User: How does this 65-residue minibinder sit on its target, a DUF2500 domain-containing protein from an Erysipelotrichia bacterium?

Target: MVILKGVKEKRNNDKAEILKRYGTVISKRFFVRSFTTYYVTFELDNSERKEFRVSAEKYGLLVENDYGLLTFQGTRFMSFERIK

Starting design: ESTEENAYIFIALDALVAAYKARGGSADVEFDMSNPQDIEKFKAFLRYLAKKLDDEDEDEEEEEE

Modelled complex:
Amino acid sequence: MVILKGVKEKRNNDKAEILKRYGTVISKRFFVRSFTTYYVTFELDNSERKEFRVSAEKYGLLVENDYGLLTFQGTRFMSFERIK
Amino acid sequence: ESTEENAYIFIALDALVAAYKARGGSADVEFDMSNPQDIEKFKAFLRYLAKKLDDEDEDEEEEEE
């Protein structure tokens, strides 16, 4: 049940700590299905890879190999401040 | 500069896909933009959407609201 999954994910994210980690954009993909959905994968400074669903606008602004400060909350992308 | 243009491109894609679906269209595709072949697939998809919407807009250009 896709709608219930989204509601639970939002509730879990609202409870999660907001984290800031340095990371690099390593891949970008998107799907055109029932909805157009955009995904960006970062490799963080601890070598962990995390994929986030982002808005169309943010998707266009993020470029592979950009390095910067990623702010996120659970599975929710919040911002990326490009350094280099 | 080019990143700001990219943002507008994907915002526009959302609108084009929404219009296509409002007219009964459907799609089930994935694009990995790290893959050059998927970049060409994406360009072809954009041309497809533009053609489908343009063909169906011919009758509306003379009607004003």

Advisor: The structures here are modeled, so every effect on binding is a prediction. The binder's first helix lies across the target's Phe30, Tyr38 and helical stretch from Ala56 to Leu61. Its strand pairs with a target strand through backbone hydrogen bonds, and its second helix reaches target Phe30 and Val32.

User: Do L13N, K21S and V29K together strengthen predicted binding?

Advisor: No, predicted binding weakens sharply. Originally, binder Leu13 rests on target Phe30 and Tyr38, Lys21 hydrogen-bonds to the target's backbone, and Val29 lies against target Val32. The variant has no reliable pose. Polar groups may suit these greasy contacts poorly, but no single change can be blamed.

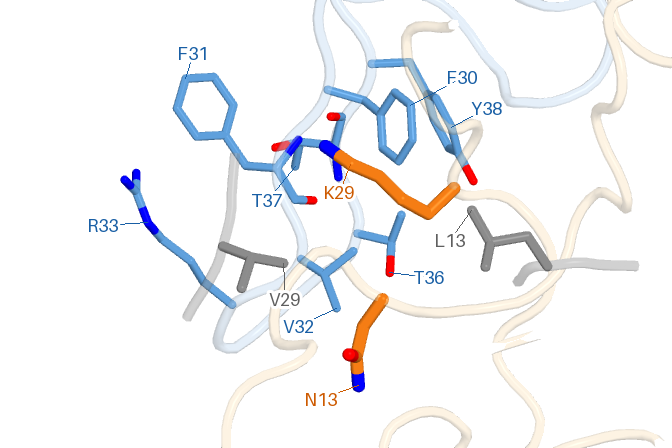
L13N and V29K laid onto the earlier pose near target Phe30, Val32 and Tyr38, with old side chains gray, new ones orange and target residues blue. Dashes in these pictures mark polar contacts in a single prediction; the discussion ignores those that don't recur across predictions.

User: True or false: F10S would cost the binder some predicted binding.

Advisor: True, much is predicted to be lost. Phe10, in the first helix, nestles among target Phe30, Tyr38, Ala56, Tyr59 and Gly60. Small, polar serine probably leaves that hydrophobic space empty, and no convincing complex emerges.

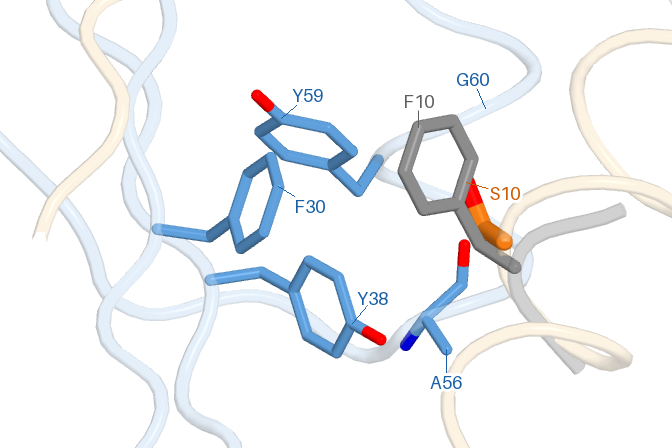
F10S with target Phe30, Tyr38, Ala56, Tyr59 and Gly60.

User: Does F45V reduce predicted affinity?

Advisor: Yes, computed affinity drops steeply. Phe45 reaches from the second helix to target Val32, while the variant's placement is uncertain. Valine may be too short to bridge the gap or support the binder's core.

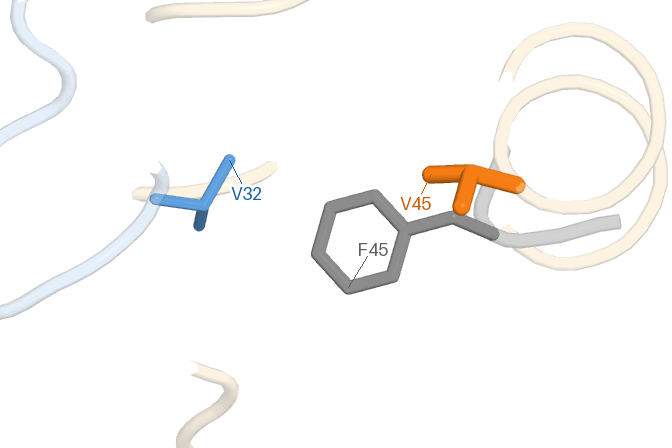
F45V with target Val32.

User: Are N6M, A18P and E65Q together deleterious in the model?

Advisor: No, they are predicted to help, making this the best design so far. Met6, in the first helix, covers target Gly60 as asparagine does, perhaps with a better nonpolar fit. Positions 18 and 65 make no lasting target contact before or after. Binder Lys21 trades a hydrogen bond to target Ser34 for packing. The credit belongs to the set.

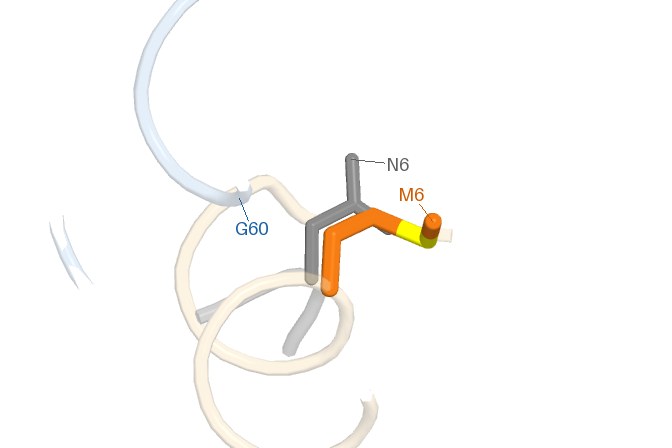
N6M with target Gly60.

User: Describe the change in predicted affinity from A27P.

Advisor: Predicted affinity holds about steady, so Ala27 stays. This loop alanine only grazes target Val32 and Arg33. Proline settles against Val32, as does binder Phe31, and Lys21 regains its bond to target Ser34, yet these contacts bring no clear benefit.

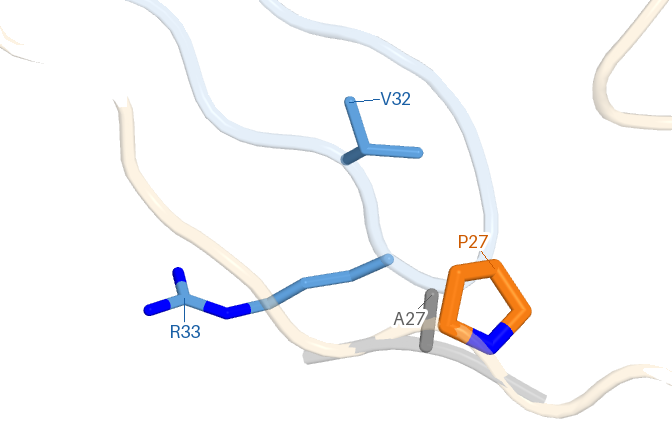
A27P with target Val32 and Arg33.

User: Does D28G bring stronger predicted binding?

Advisor: No, modeled binding is far weaker. Asp28, just before the binder's strand, lies against target Arg33 and hydrogen-bonds to Val32, backbone to backbone. With glycine, no dependable pose appears. Losing a negative charge beside arginine and loosening the backbone could both contribute.

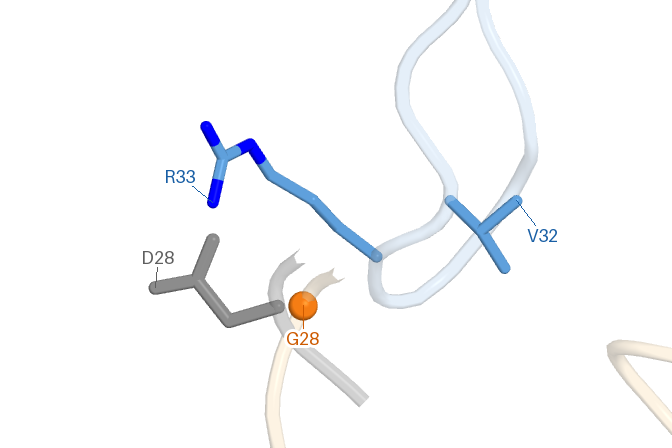
D28G with target Val32 and Arg33.

User: True or false: I11F would cost predicted binding.

Advisor: True, the predicted loss is large. Ile11, in the first helix, leans on target Glu57. The variant finds no clear seat, possibly because a broad, rigid ring fits badly there.

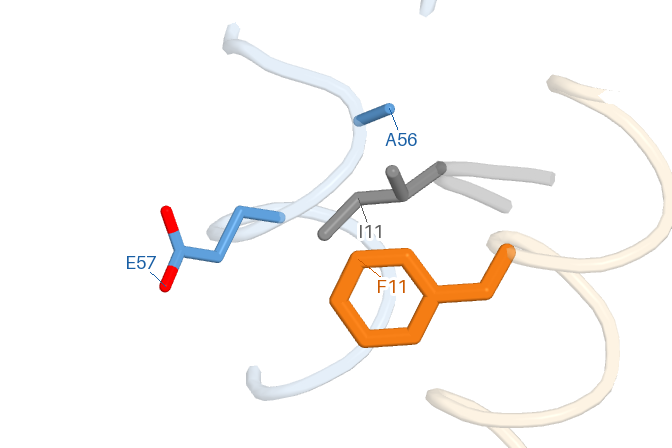
I11F with target Ala56 and Glu57.

User: Do F10M, F31Y and F45Y together reduce predicted affinity?

Advisor: Yes, it appears far lower in the model. Binder Phe10 and Phe31 both touch target Phe30, and Phe45 touches Val32. The variant cannot be placed reliably. Methionine gives up a flat ring and the tyrosines bring hydroxyls into nonpolar surroundings, but their effects cannot be separated.

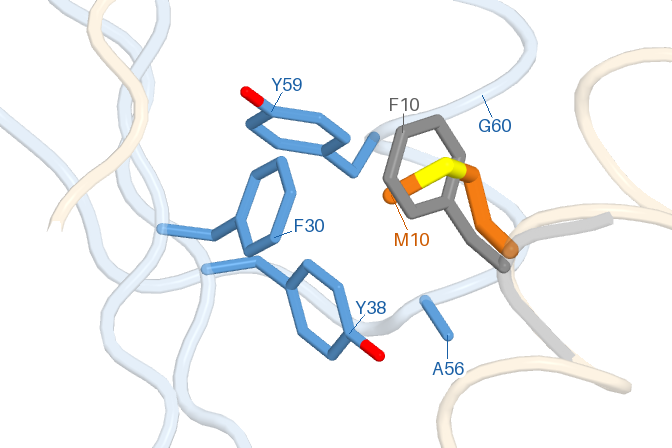
F10M with target Phe30, Tyr38, Ala56, Tyr59 and Gly60.

User: Is T3L deleterious to predicted binding?

Advisor: Yes, it is predicted to hurt. Thr3, at the start of the first helix, sits against target Leu61. Leucine merely brushes Gly60, Leu61, Val63 and Arg82, suggesting that close fit matters more here than greasiness.

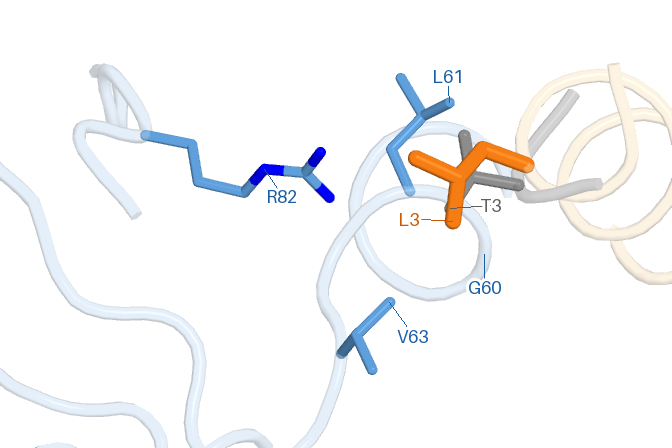
T3L with target Gly60, Leu61, Val63 and Arg82.

User: What happens to predicted affinity with E4P, D32N and F45L?

Advisor: Predicted affinity falls heavily. Binder Glu4 skims target Leu61, Asp32 skims Lys28 and Arg29, and Phe45 meets Val32. No trustworthy pose remains. Losing the Phe45 ring is a plausible cause, though proline in the helix or lost charge could also matter.

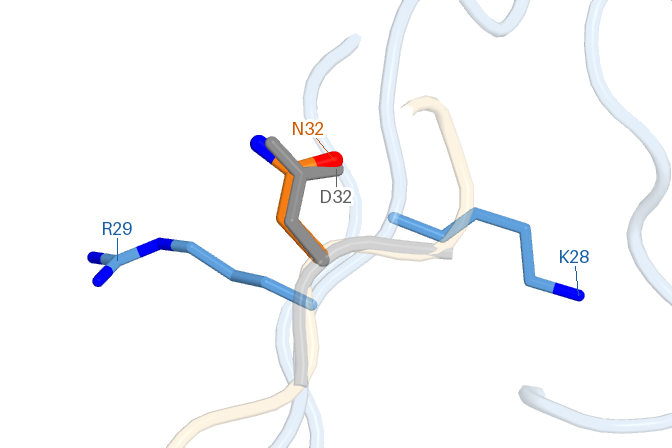
D32N with target Lys28 and Arg29.

User: Does A27N strengthen predicted binding?

Advisor: No, computed binding weakens greatly. Asparagine, like alanine, only grazes target Val32. Binder Phe31 gains contact with that valine, but Asp28 loses its backbone bond to it. A polar amide may be unwelcome here, though the contacts do not explain so large a drop.

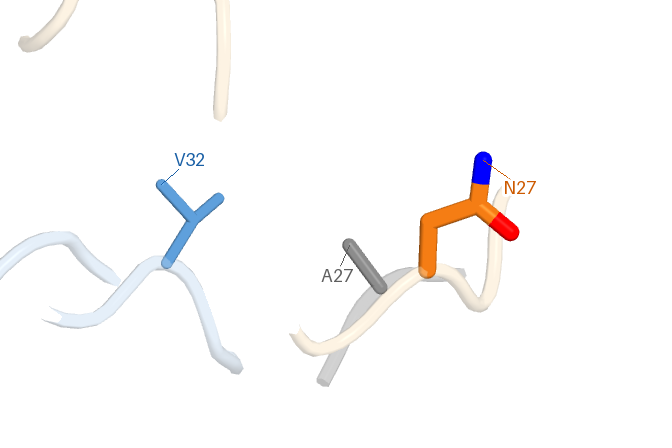
A27N with target Val32.

User: True or false: F10Y, E30Q and F31M together would cost predicted binding.

Advisor: True, the model shows a severe loss, with no credible pose. Tyrosine adds a hydroxyl at Phe10's hydrophobic site, glutamine cannot keep binder Glu30's salt bridge to target Arg29, and methionine removes binder Phe31's ring from beside target Phe30. Any of these could be responsible.

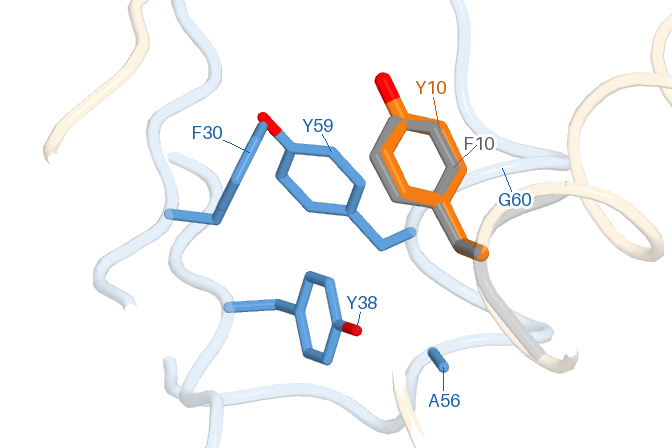
F10Y with target Phe30, Tyr38, Ala56, Tyr59 and Gly60.

User: Does V29M reduce predicted affinity?

Advisor: No, predicted affinity increases, and V29M joins the best design so far. Met29 keeps the strand's backbone bond to target Val32 but loses valine's packing there, while binder Phe31 gains contact with it. Binder Asp28 and Ser34 lose hydrogen bonds to target Val32 and Glu64, respectively. These shifts do not readily explain the gain.

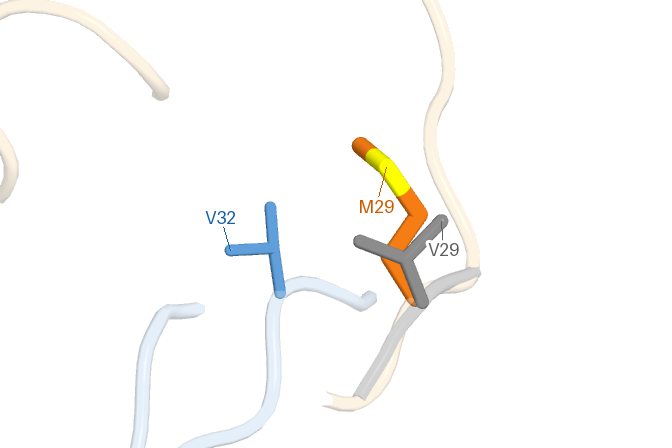
V29M with target Val32.

User: Are T3P, K21A and A50M together deleterious in the model?

Advisor: No, they are predicted to be advantageous, and all are carried forward. Pro3 keeps the contact with target Leu61 and adds Val63. Ala21 still touches target Ser34 but gives up lysine's bond to Arg33. Position 50 stays off the interface.

Elsewhere, binder Asp14 gains a hydrogen bond to target Thr36 and contact with Ala56, and Val17 reaches Phe35. Phe10 loses its backbone bond to target Tyr38 and its contact with Gly60. The helix may be reseating, though no change is tested alone.

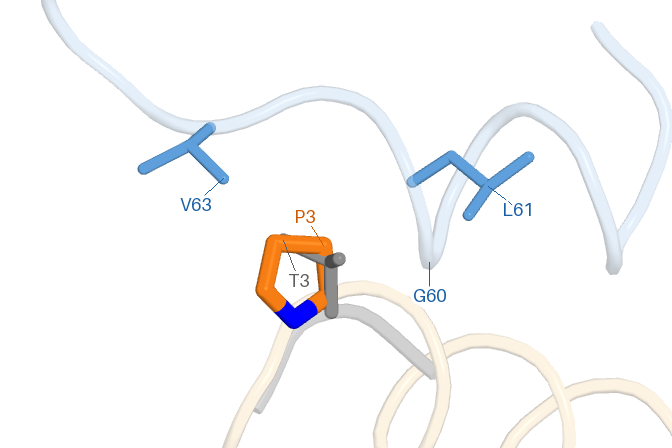
T3P with target Gly60, Leu61 and Val63.

User: Describe the effect of I11K, L16M and E62A on predicted affinity.

Advisor: Predicted affinity is essentially unchanged, so none is kept. Lys11 lies against target Glu57 as isoleucine does, with no salt bridge evident. Its flexible chain may fit where phenylalanine's ring does not. Positions 16 and 62 have no persistent target contact either way.

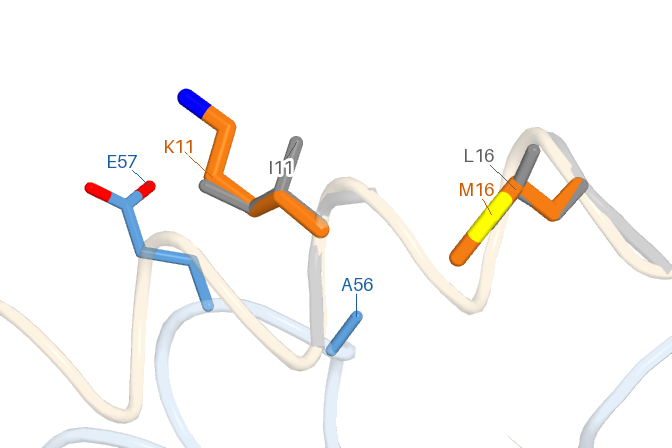
I11K and L16M with target Ala56 and Glu57.

User: Does A27I bring stronger predicted binding?

Advisor: No, predicted binding weakens. Isoleucine presses on target Val32, which alanine only skims, and hydrogen bonds return from binder Phe10 to target Tyr38 and binder Ser34 to target Glu64. However, binder Leu13, Asp14 and Val17 all lose contact with target Thr36. The added bulk may nudge the helix away.

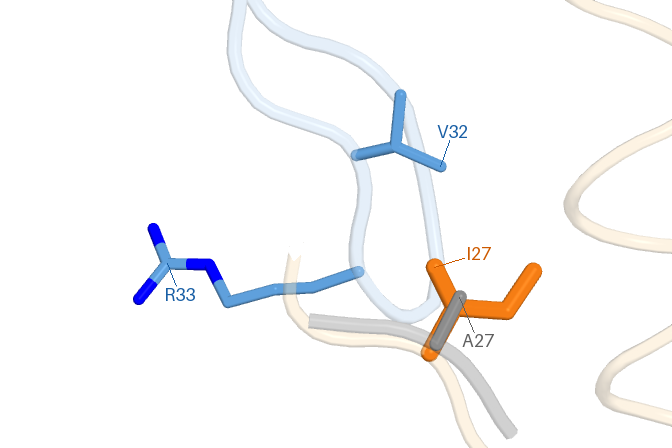
A27I with target Val32 and Arg33.

User: Which design is best overall?

Advisor: The one carrying T3P, N6M, A18P, K21A, V29M, A50M and E65Q. It is predicted to bind far better than the starting design, with a confidently modeled interface.

Final design: ESPEEMAYIFIALDALVPAYAARGGSADMEFDMSNPQDIEKFKAFLRYLMKKLDDEDEDEEEEEQ

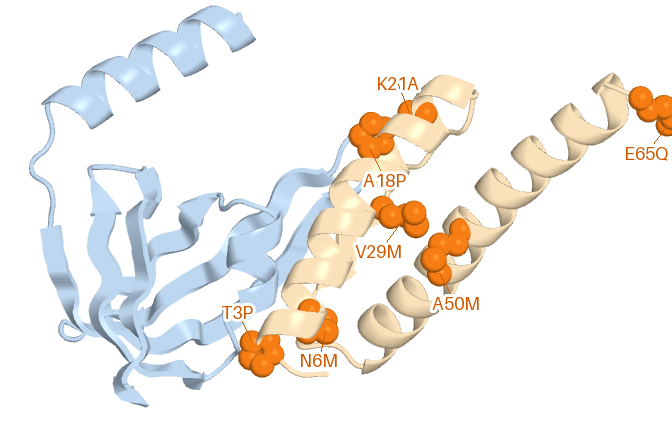
The final complex, with the target pale blue, the binder pale orange and side chains that differ from the start as orange spheres.

User: What does this target want from a binder?

Advisor: The predictions favor hydrophobic cover for the target's Phe30, Val32 and Tyr38, alongside a paired strand. On the binder, single changes point most clearly to phenylalanine at 10 and 45, aspartate at 28 facing target Arg33, and methionine over valine at 29.

The final model also places binder Leu13, Phe31 and Phe42 on target Phe30, with Glu30 salt-bridged to target Arg29 and Asp14 hydrogen-bonded to target Thr36 and Tyr38. Binder Pro3 and Met6 cover the target's helix, though each is favored only as part of a group. Position 11 suits isoleucine and appears to tolerate lysine, while 27 takes alanine or proline.

The predictions argue against shrinking Phe10 or Phe45, and against glycine at 28, phenylalanine at 11, leucine at 3, and asparagine or isoleucine at 27.